The target is the terminase gpP N-terminus-related DNA-binding protein of Corynebacterium belfantii.

Target sequence: MTRYPFEVKLRAVELFNAGWRPADIAVECELRSKMSVYSWAQRHREEGKWGLMSKRERKEHTRMPTRAAFEKSLTDDPAELKKQIAQLLVDKAVLEKELELVKKRRQRHPGSAQQ

Starting nanobody, numbered sequentially along the chain: QVQLQESGGGLEQPGGSLRLSCATSGVTFNIEYIGWYRQAPGKQRELVATFASSGRTNYADFVEGRFTISRDNAKNTVYLQMNGLRPEDTAVYYCHAYLFARVLREGYHYWGQGTQVTVSS

Predicted structure:
Amino acid sequence: MTRYPFEVKLRAVELFNAGWRPADIAVECELRSKMSVYSWAQRHREEGKWGLMSKRERKEHTRMPTRAAFEKSLTDDPAELKKQIAQLLVDKAVLEKELELVKKRRQRHPGSAQQ
Amino acid sequence: QVQLQESGGGLEQPGGSLRLSCATSGVTFNIEYIGWYRQAPGKQRELVATFASSGRTNYADFVEGRFTISRDNAKNTVYLQMNGLRPEDTAVYYCHAYLFARVLREGYHYWGQGTQVTVSS
């Protein structure tokens, strides 16, 4: 049986929440059945992203590489480095957005933001 | 952070044309899907067209070949060419982007503020 990686399951759920029809999601994500979208959406509601991960994916998600392991994983290949840089920029933009939301919450709760 | 700014909406007659623009800024390298949604008063938001990073386009059935989504990477802009406009196309049109943050393993949605399209009856 075909198993889908976490990223594919999450993409399907997030498109569903954005208003895509499950049949269109099945075509876009190359799913055998649109019914998987409903099942994954339910698991995501109940367990968050962890409900979409396999045991191996959960284990890998919580592991931090050592500095030595990270440095060993770097390549001299410019194309691969560009890919890694692009991914880091996406992650940075996400963190900046979350920081902005934290700052807005402090503005809405004056007692927690007293100087 | 990704910011989306729509423009190009307006008032048209039935059968007329408009081109909507969505200027993207910030970190746009790994947008997996960018596209257009619309919402008419009293109705739910609905998909109009998407452009995947793979180059695949997807259109809602009601588009019926009248709209074309395209991307100009040099300008970081996505367009919706709307031809054969009908009164039922009247809605606020939103640009939408989806990204997956691989380190955080989270999916993120970004929405523009919307641009009004009105087609007279």
């Amino acid at each position: 049986m075909t198993r889908y990686p976490f990223e594919v399951k999450l993409r399907a759920v997030e498109l569903f929440n954005a208003g895509w029809r499950p049949a269109d999601i099945a075509v876009e994500c190359e799913l055998r059945s649109k019914m998987s979208v409903y099942s994954w959406a339910q698991r995501h509601r109940e367990e968050g992203k962890w409900g979409l991960m396999s045991k191996r994916e959960r284990k890998e998600h919580t592991r931090m590489p050592t500095r030595a392991a990270f440095e060993k994983s770097l390549t001299d290949d410019p194309a691969e480095l560009k890919k890694q840089i692009a991914q880091l920029l996406v992650d940075k933009a996400v963190l900046e957005k979350e920081l902005e939301l934290v700052k807005k919450r402090r503005q809405r709760h004056p007692g927690s933001a007293q100087q | 952070q990704v910011q989306l700014q729509e423009s190009g909406g307006g008032l048209e007659q039935p059968g007329g044309s408009l081109r909507l623009s969505c200027a993207t800024s910030g970190v746009t390298f790994n947008i997996e899907y960018i596209g257009w949604y619309r919402q008419a008063p009293g109705k739910q938001r609905e998909l109009v067209a998407t452009f995947a990073s793979s180059g695949r386009t997807n259109y809602a059935d009601f588009v019926e070949g009248r709209f074309t989504i395209s991307r100009d990477n040099a300008k970081n802009t996505v367009y919706l060419q709307m031809n054969g406009l009908r009164p039922e196309d009247t809605a606020v049109y939103y640009c939408h982007a989806y990204l997956f943050a691989r380190v955080l393993r989270e999916g993120y949605h970004y929405w523009g503020q919307g641009t009004q399209v009105t087609v007279s009856s």

Every structure and binding outcome here comes from prediction, and none from measurement.

Variant p.Asn58Phe/p.Arg105Tyr is predicted to bind about as tightly as the starting design, which remains the current lead. In CDR2, Asn58 only grazes target Trp20 and Asp24, whereas the larger Phe rests against target Trp20 and Glu28. In CDR3, Tyr105 meets the same target residues as Arg did: Phe6, Met53 and His61. This site may accept either a long chain or a ring, although the two swaps could also offset each other.

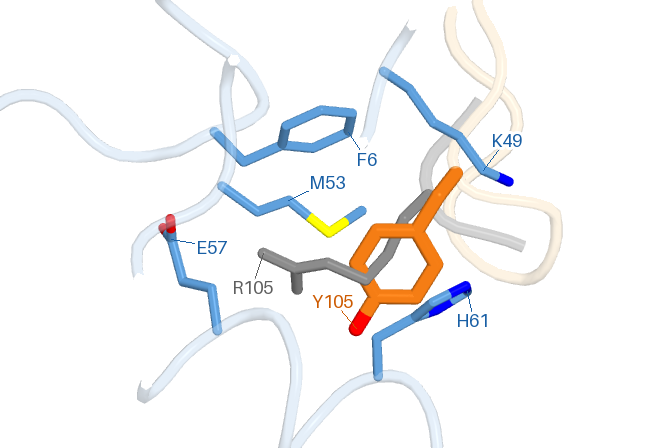
The p.Arg105Tyr swap, with the old side chain in gray, the new one in orange and target residues, including Phe6, Met53 and His61, in blue. The close-ups each come from a single predicted structure, whose polar contacts are dashed; the discussion ignores those that don't recur across predictions.

Variant p.Val27Ile/p.Glu32Gln/p.Arg56Phe is a poorer predicted binder than the current lead. Two salt bridges disappear, from CDR1 Glu32 to target Arg11 and from CDR2 Arg56 to target Glu28. Gln32 only brushes that arginine, while Phe56 lies against target Trp20, Val27 and Glu28. Binder Ile27 keeps target Val90 but loses Leu89. The added aromatic contact probably cannot repay the lost charge pairs.

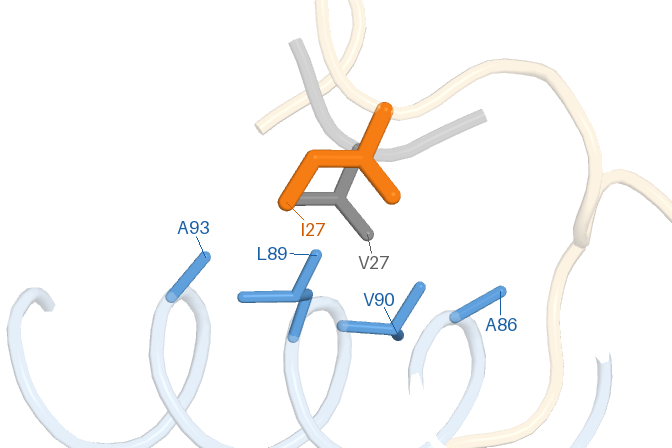
The binder's p.Val27Ile swap beside target Ala86, Leu89, Val90 and Ala93.

Variant p.Phe100Asn/p.Arg105Ala is strongly disfavored by the calculation. It cannot be placed reliably on the target, so its contacts are unknown. In the current lead, CDR3 Phe100 covers target Phe6, Glu7 and Leu10, and Arg105 reaches Phe6 as well. Shrinking both side chains plausibly removes too much of the cover over this largely nonpolar patch.

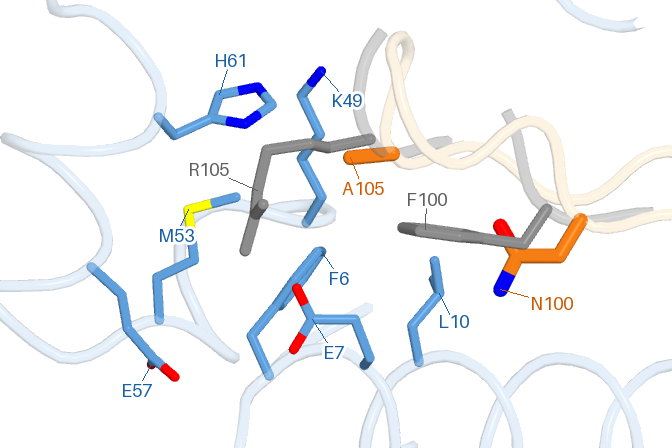
The p.Phe100Asn and p.Arg105Ala swaps near target Phe6, Glu7, Leu10, Met53 and His61.

Variant p.Val27His/p.Arg105Val/p.Tyr110Val is predicted to bind more weakly than the current lead. Binder His27 retains target Leu89 but loses Val90, and CDR3 Val110 gives up the tyrosine's marginal contact with target Val94. Val105 still meets target Phe6, Met53 and His61. Binder Glu106 also ends up near target Glu98, so repulsion between the acids may add to the cost of reduced nonpolar contact.

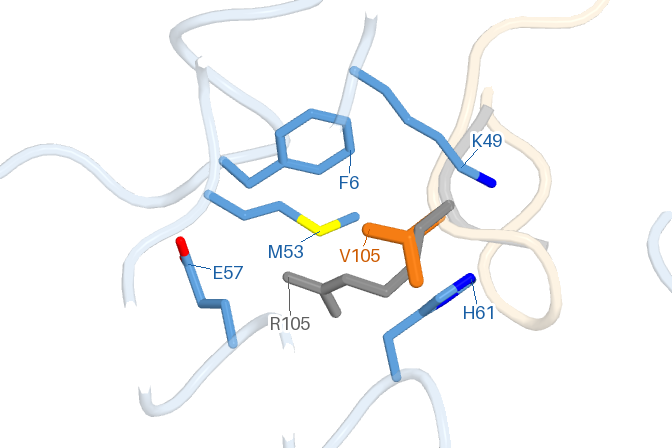
The p.Arg105Val swap among target Phe6, Met53 and His61.

Variant p.Tyr33Phe/p.Ala101Ser/p.Val103Ile is a better predicted binder and becomes the current lead. CDR1 Tyr33 lay against target Arg11, Leu15, Trp20 and Glu28, hydrogen bonding to the last. Without the hydroxyl, Phe33 settles against target Glu14 and Leu15. In CDR3, Ser101 forms a hydrogen bond to target Asp91, which Ala scarcely reached, while Ile103 trades the valine's backbone hydrogen bond and contact with Asp91 for target Leu88. Framework Leu47 also moves from target Trp20 to Gly19. A better-seated ring and the serine's bond may both help, but their effects cannot be separated.

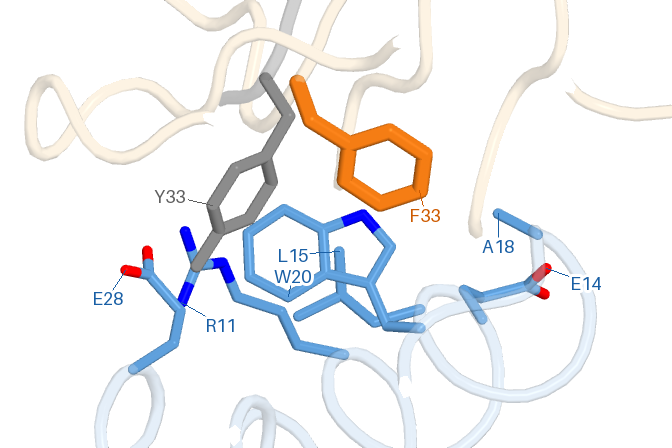
The p.Tyr33Phe swap with target Arg11, Glu14, Leu15, Trp20 and Glu28.

Variant p.Phe33Arg/p.Ser53Gln is a much poorer predicted binder than the current lead, and no dependable model of the complex emerges. Binder Phe33 had rested on target Glu14 and Leu15, with CDR2 Ser53 at the edge of target Arg11. An arginine at position 33 would bring a charge onto a partly hydrophobic surface, near the target's own Arg11. That is a possible cause, though the longer Gln53 may contribute.

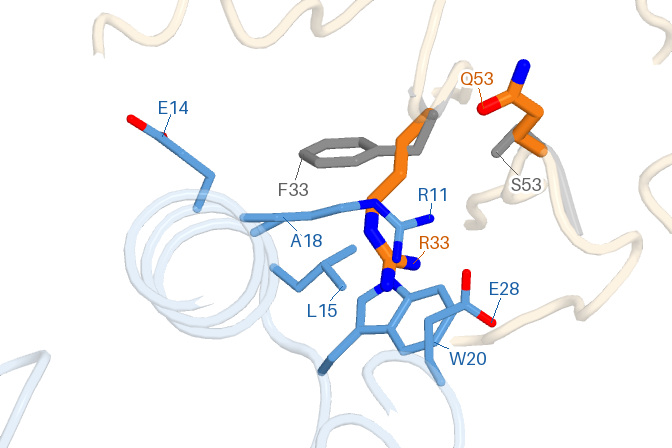
The p.Phe33Arg and p.Ser53Gln swaps, superposed on the earlier design's pose, near target Arg11, Glu14 and Leu15.

Variant p.Phe33Val/p.Arg105Val is predicted to bind far more weakly than the current lead. Binder Val33 keeps target Leu15 and exchanges Glu14 for Trp20. Val105 holds target Phe6 and His61 and picks up Glu7, but no longer reaches Met53 or Glu57. Binder Phe100 also loses its contact with target Phe6. Both valines are hydrophobic, so the shortfall more likely lies in their size and shape than in their polarity.

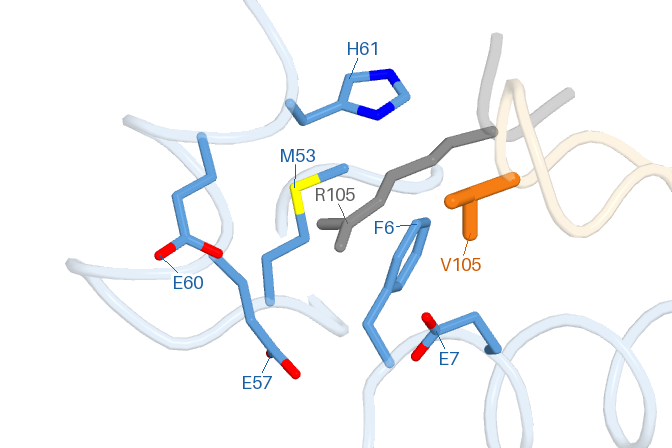
The p.Arg105Val swap with target Phe6, Glu7, Met53, Glu57 and His61.

Variant p.Asn58Ser/p.His109Tyr is disfavored by the calculation relative to the current lead. Binder Ser58 stays against target Trp20, as Asn did. In CDR3, His109 had a hydrogen bond to target Glu14, whereas Tyr only skims Glu14, Ala18 and Lys97. Framework Tyr37 also loses contact with target Ala18. The missing bond is a plausible cost, even though binder Tyr108 gains one to target Glu98.

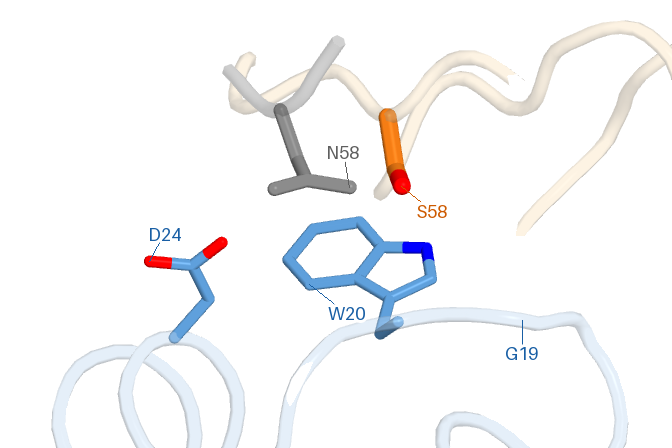
The p.Asn58Ser swap beside target Gly19, Trp20 and Asp24.

Variant p.Asn58Val/p.Ser101Asp/p.Arg105Tyr is a poorer predicted binder than the current lead. Binder Val58 adds target Asp24 to its Trp20 contact. Asp101 abandons the serine's hydrogen bond to target Asp91 for a salt bridge with target Arg67, and the nanobody sits differently. Tyr105 keeps only target Phe6, losing Met53, Glu57 and His61. Since Tyr105 held its contacts in an earlier variant, the loss may follow from the movement, perhaps prompted by placing one acid next to another.

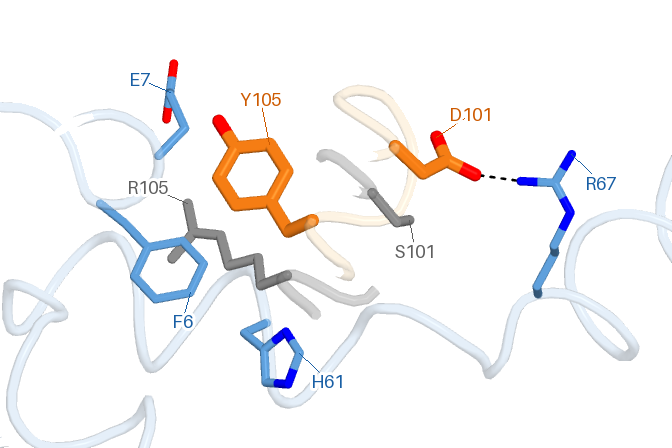
The p.Arg105Tyr and p.Ser101Asp swaps, with the old binder superposed on the new pose, near target Phe6, His61 and Arg67.

Variant p.Phe29Gly/p.Ser53Asp is predicted to bind more tightly and takes over as the current lead. Binder Asp53 turns the serine's glancing contact with target Arg11 into a salt bridge, although it also lies near the acidic target Glu28. In CDR1, Gly29 gives up the phenylalanine's contacts with target Lys82 and Ala86, and binder Val27 leaves target Ala86 and Val90. The new charge pair is the likelier source of the gain, and these CDR1 contacts with the target's long C-terminal helix appear dispensable.

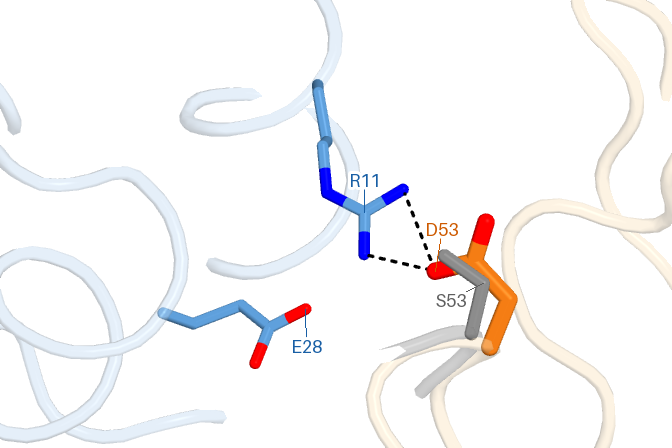
The p.Ser53Asp swap with target Arg11 and Glu28.

Variant p.Phe100Tyr/p.Ser101Tyr is favored by the calculation and replaces the current lead. Binder Tyr100 preserves the ring's contacts with target Phe6, Glu7 and Leu10, and its hydroxyl adds a hydrogen bond to Glu7. Ser101 had already ceased to make a lasting contact with the target, and Tyr101 makes none either. The contacts therefore point to position 100, though an indirect effect of Tyr101 on the loop is not excluded.

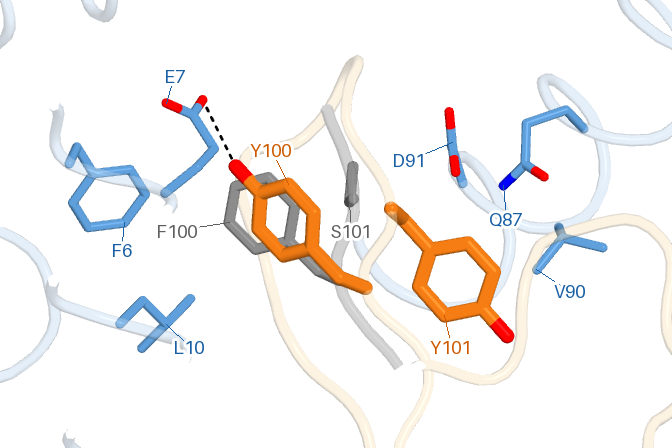
The p.Phe100Tyr and p.Ser101Tyr swaps with target Phe6, Glu7, Leu10 and Asp91.

Variant p.Phe33Tyr/p.Ser54Gly is predicted to bind more weakly than the current lead. Binder Phe33 had sat on target Glu14, Leu15 and Ala18. Tyr returns to Arg11, Leu15, Trp20 and Glu28 and hydrogen bonds to Glu28, while CDR2 Gly54 forfeits the serine's bond to that same acid. The nanobody repositions, and its Thr50 loses a hydrogen bond and its Ala52 a contact, both with target Trp20. Although framework Tyr37 and Leu47 pick up that tryptophan, the arrangement seen with Phe33 and Ser54 seems the better fit.

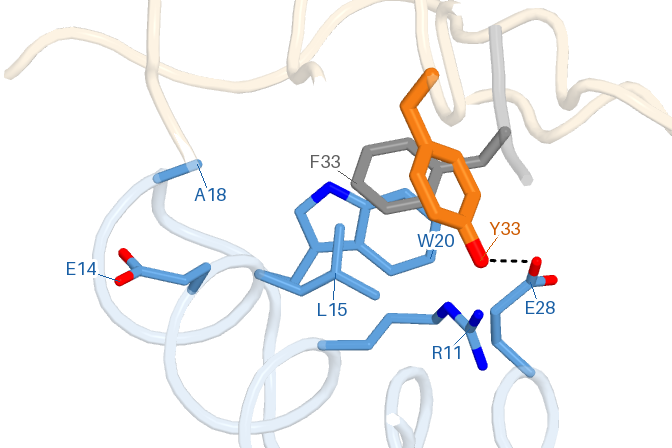
The p.Phe33Tyr swap among target Arg11, Glu14, Leu15, Ala18, Trp20 and Glu28.

Variant p.Thr50Leu/p.Tyr101His/p.Tyr108Arg is strongly disfavored by the calculation against the current lead. CDR2 Thr50 both touches target Trp20 and hydrogen bonds to it, whereas Leu keeps the contact but has no hydroxyl. Binder positions 101 and 108 do not engage the target consistently before or after. The lost bond may matter, but the contacts alone do not account for so large a drop.

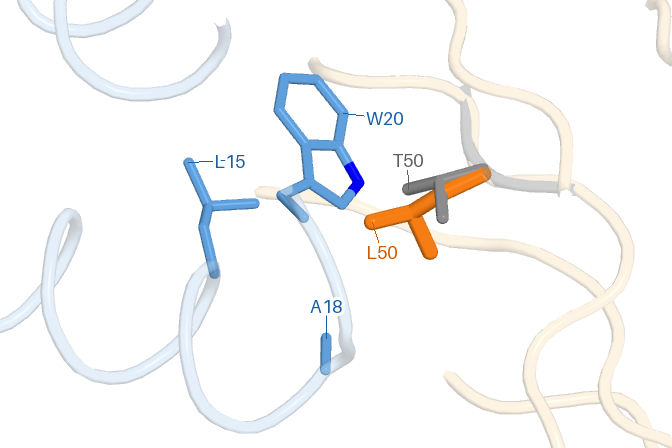
The p.Thr50Leu swap, with the old binder superposed on the new pose, beside target Leu15, Ala18 and Trp20.

Variant p.Arg56Lys/p.Asn58Arg/p.His109Asn is a far poorer predicted binder than the current lead. Binder Lys56 touches target Glu28 but lacks the arginine's salt bridge. Arg58 replaces the asparagine's hydrogen bond to target Asp24 with a salt bridge, at the price of approaching the positive target Arg21. Asn109 preserves the bond to target Glu14. Farther away, binder Tyr100 and Arg105 both lose their polar links to target Glu7, suggesting that a disturbance in CDR2 may spread across the interface.

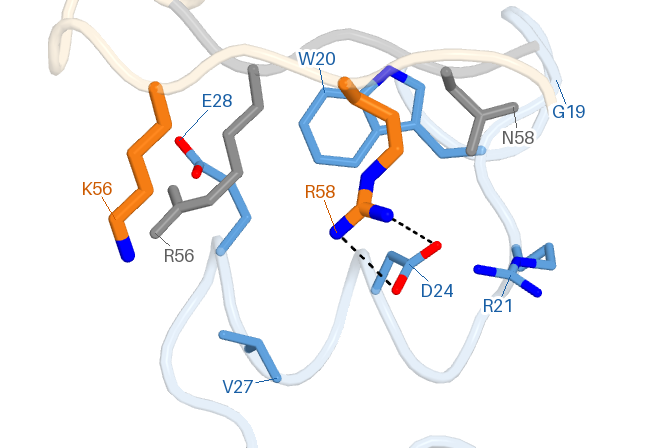
The p.Asn58Arg and p.Arg56Lys swaps with target Trp20, Arg21, Asp24 and Glu28.

Variant p.Tyr100Phe/p.His109Trp is disfavored by the calculation compared with the current lead. Binder Phe100 stays on target Glu7 and Leu10 but loses Phe6 and the hydrogen bond to Glu7. Trp109 keeps the bond to target Glu14 and spreads over Glu14, Ala18 and Gln115, while binder Phe33 loses target Ala18 and binder Arg105 loses target His61. The result fits a useful hydroxyl at position 100, though crowding by the tryptophan could also explain it.

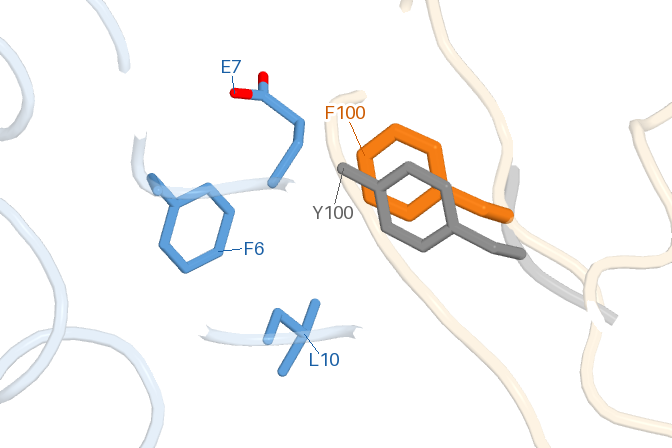
The p.Tyr100Phe swap beside target Phe6, Glu7 and Leu10.

Variant p.Tyr98Trp/p.Tyr100Arg is predicted to bind more weakly than the current lead. In CDR3, Trp98 extends the tyrosine's contact with target Glu14 to Leu10 and Arg11. Arg100 touches target Glu7 and hydrogen bonds to its backbone, but leaves Phe6 and Leu10 and forms no salt bridge. A positive charge seems a poor substitute for a ring here, despite the neighboring acid.

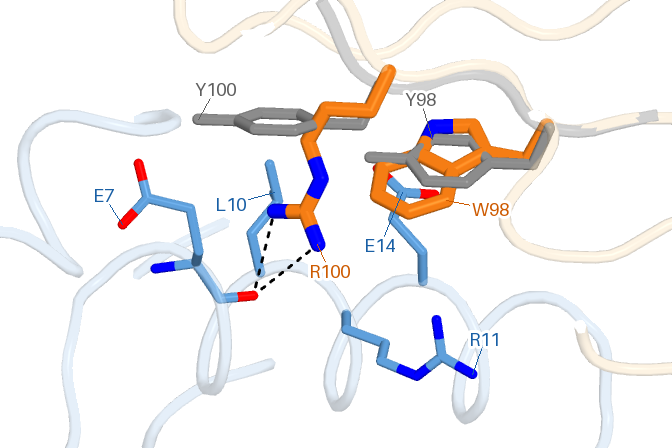
The p.Tyr100Arg and p.Tyr98Trp swaps, with the old binder superposed on the new pose, near target Glu7, Leu10, Arg11 and Glu14.

Variant p.Tyr100Trp/p.Tyr108Gln is a much poorer predicted binder than the current lead. Binder Trp100 meets target Glu7 and Leu10 but loses Phe6 and the hydrogen bond, and binder Arg105 slips off target His61. Binder Ile103 gains a backbone bond to target Asp91. The indole may fit this patch less well than a phenol. Position 108 has no persistent target contact as Tyr or Gln, so any cost there would probably come through the loop's shape.

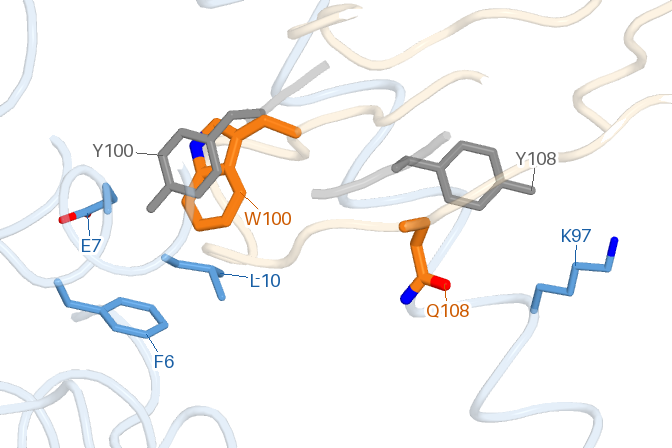
The p.Tyr100Trp and p.Tyr108Gln swaps with target Phe6, Glu7, Leu10 and Lys97.

Variant p.Arg56Tyr/p.Tyr98Lys is strongly disfavored by the calculation, and its placement on the target is too uncertain to interpret. In the current lead, Arg56 forms a salt bridge with target Glu28 and Tyr98 leans on target Glu14. The swaps remove that charge pair and replace a ring with a flexible cation not far from target Arg11. Either change could be responsible.

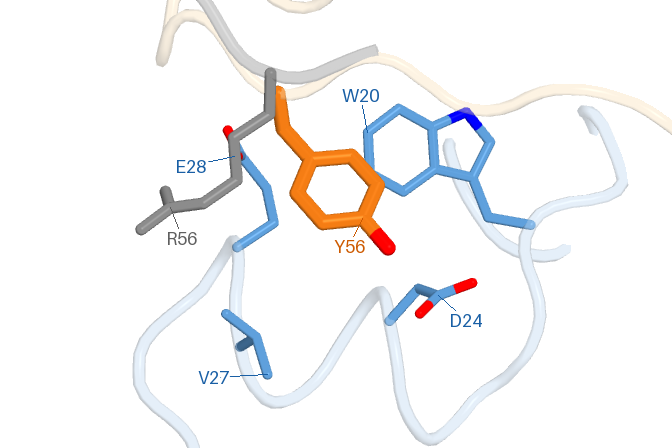
The p.Arg56Tyr swap, superposed on the earlier design's pose, near target Trp20, Asp24, Val27 and Glu28.

The best design overall is the lead established by p.Phe100Tyr/p.Ser101Tyr. It is a far better predicted binder than the starting nanobody, has a confidently modelled interface, and differs from the start by p.Phe29Gly/p.Tyr33Phe/p.Ser53Asp/p.Phe100Tyr/p.Ala101Tyr/p.Val103Ile.

Final sequence: QVQLQESGGGLEQPGGSLRLSCATSGVTGNIEFIGWYRQAPGKQRELVATFADSGRTNYADFVEGRFTISRDNAKNTVYLQMNGLRPEDTAVYYCHAYLYYRILREGYHYWGQGTQVTVSS

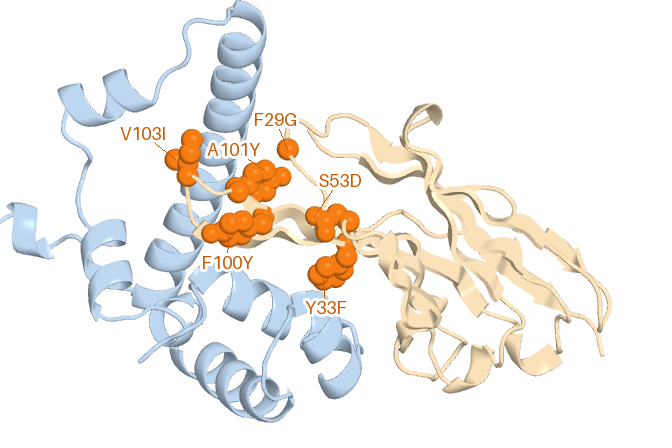
The whole final complex, with the target in pale blue, the binder in pale orange and the side chains that differ from the start as orange spheres.

Because every variant combines swaps, preferences at single positions remain inferences. The predictions favor aromatic rings along the target's N-terminal helix: binder Tyr100 over target Phe6 and Leu10 with a hydrogen bond to Glu7, binder Phe33 on target Glu14, Leu15 and Ala18, and binder Tyr98 against target Glu14. They also favor matched charges, with binder Glu32 and Asp53 at target Arg11, Arg56 at target Glu28, Asp61 at target Arg21 and Glu106 at target Lys49, although Asp61 and Glu106 were never varied.

Compact polar side chains complete the modelled interface, with hydrogen bonds from binder Thr50 to target Trp20, Ser54 to target Glu28, Asn58 to target Asp24 and His109 to target Glu14. Binder Arg105 spans target Phe6, Met53 and His61 and pairs with Glu7, though Tyr was tolerated there in one combination. On the target's C-terminal helix, binder Leu104 holds on to Asp91 and Leu95, while the contacts of binder positions 27 and 29 seem expendable. The calculation disfavors variants that shrink the rings at binder positions 33 and 100, put a cation at 33, 98 or 100, enlarge Tyr100 to Trp, replace Arg56, or bring in a charge that meets a like one, as at 58, without enough gain to pay for it.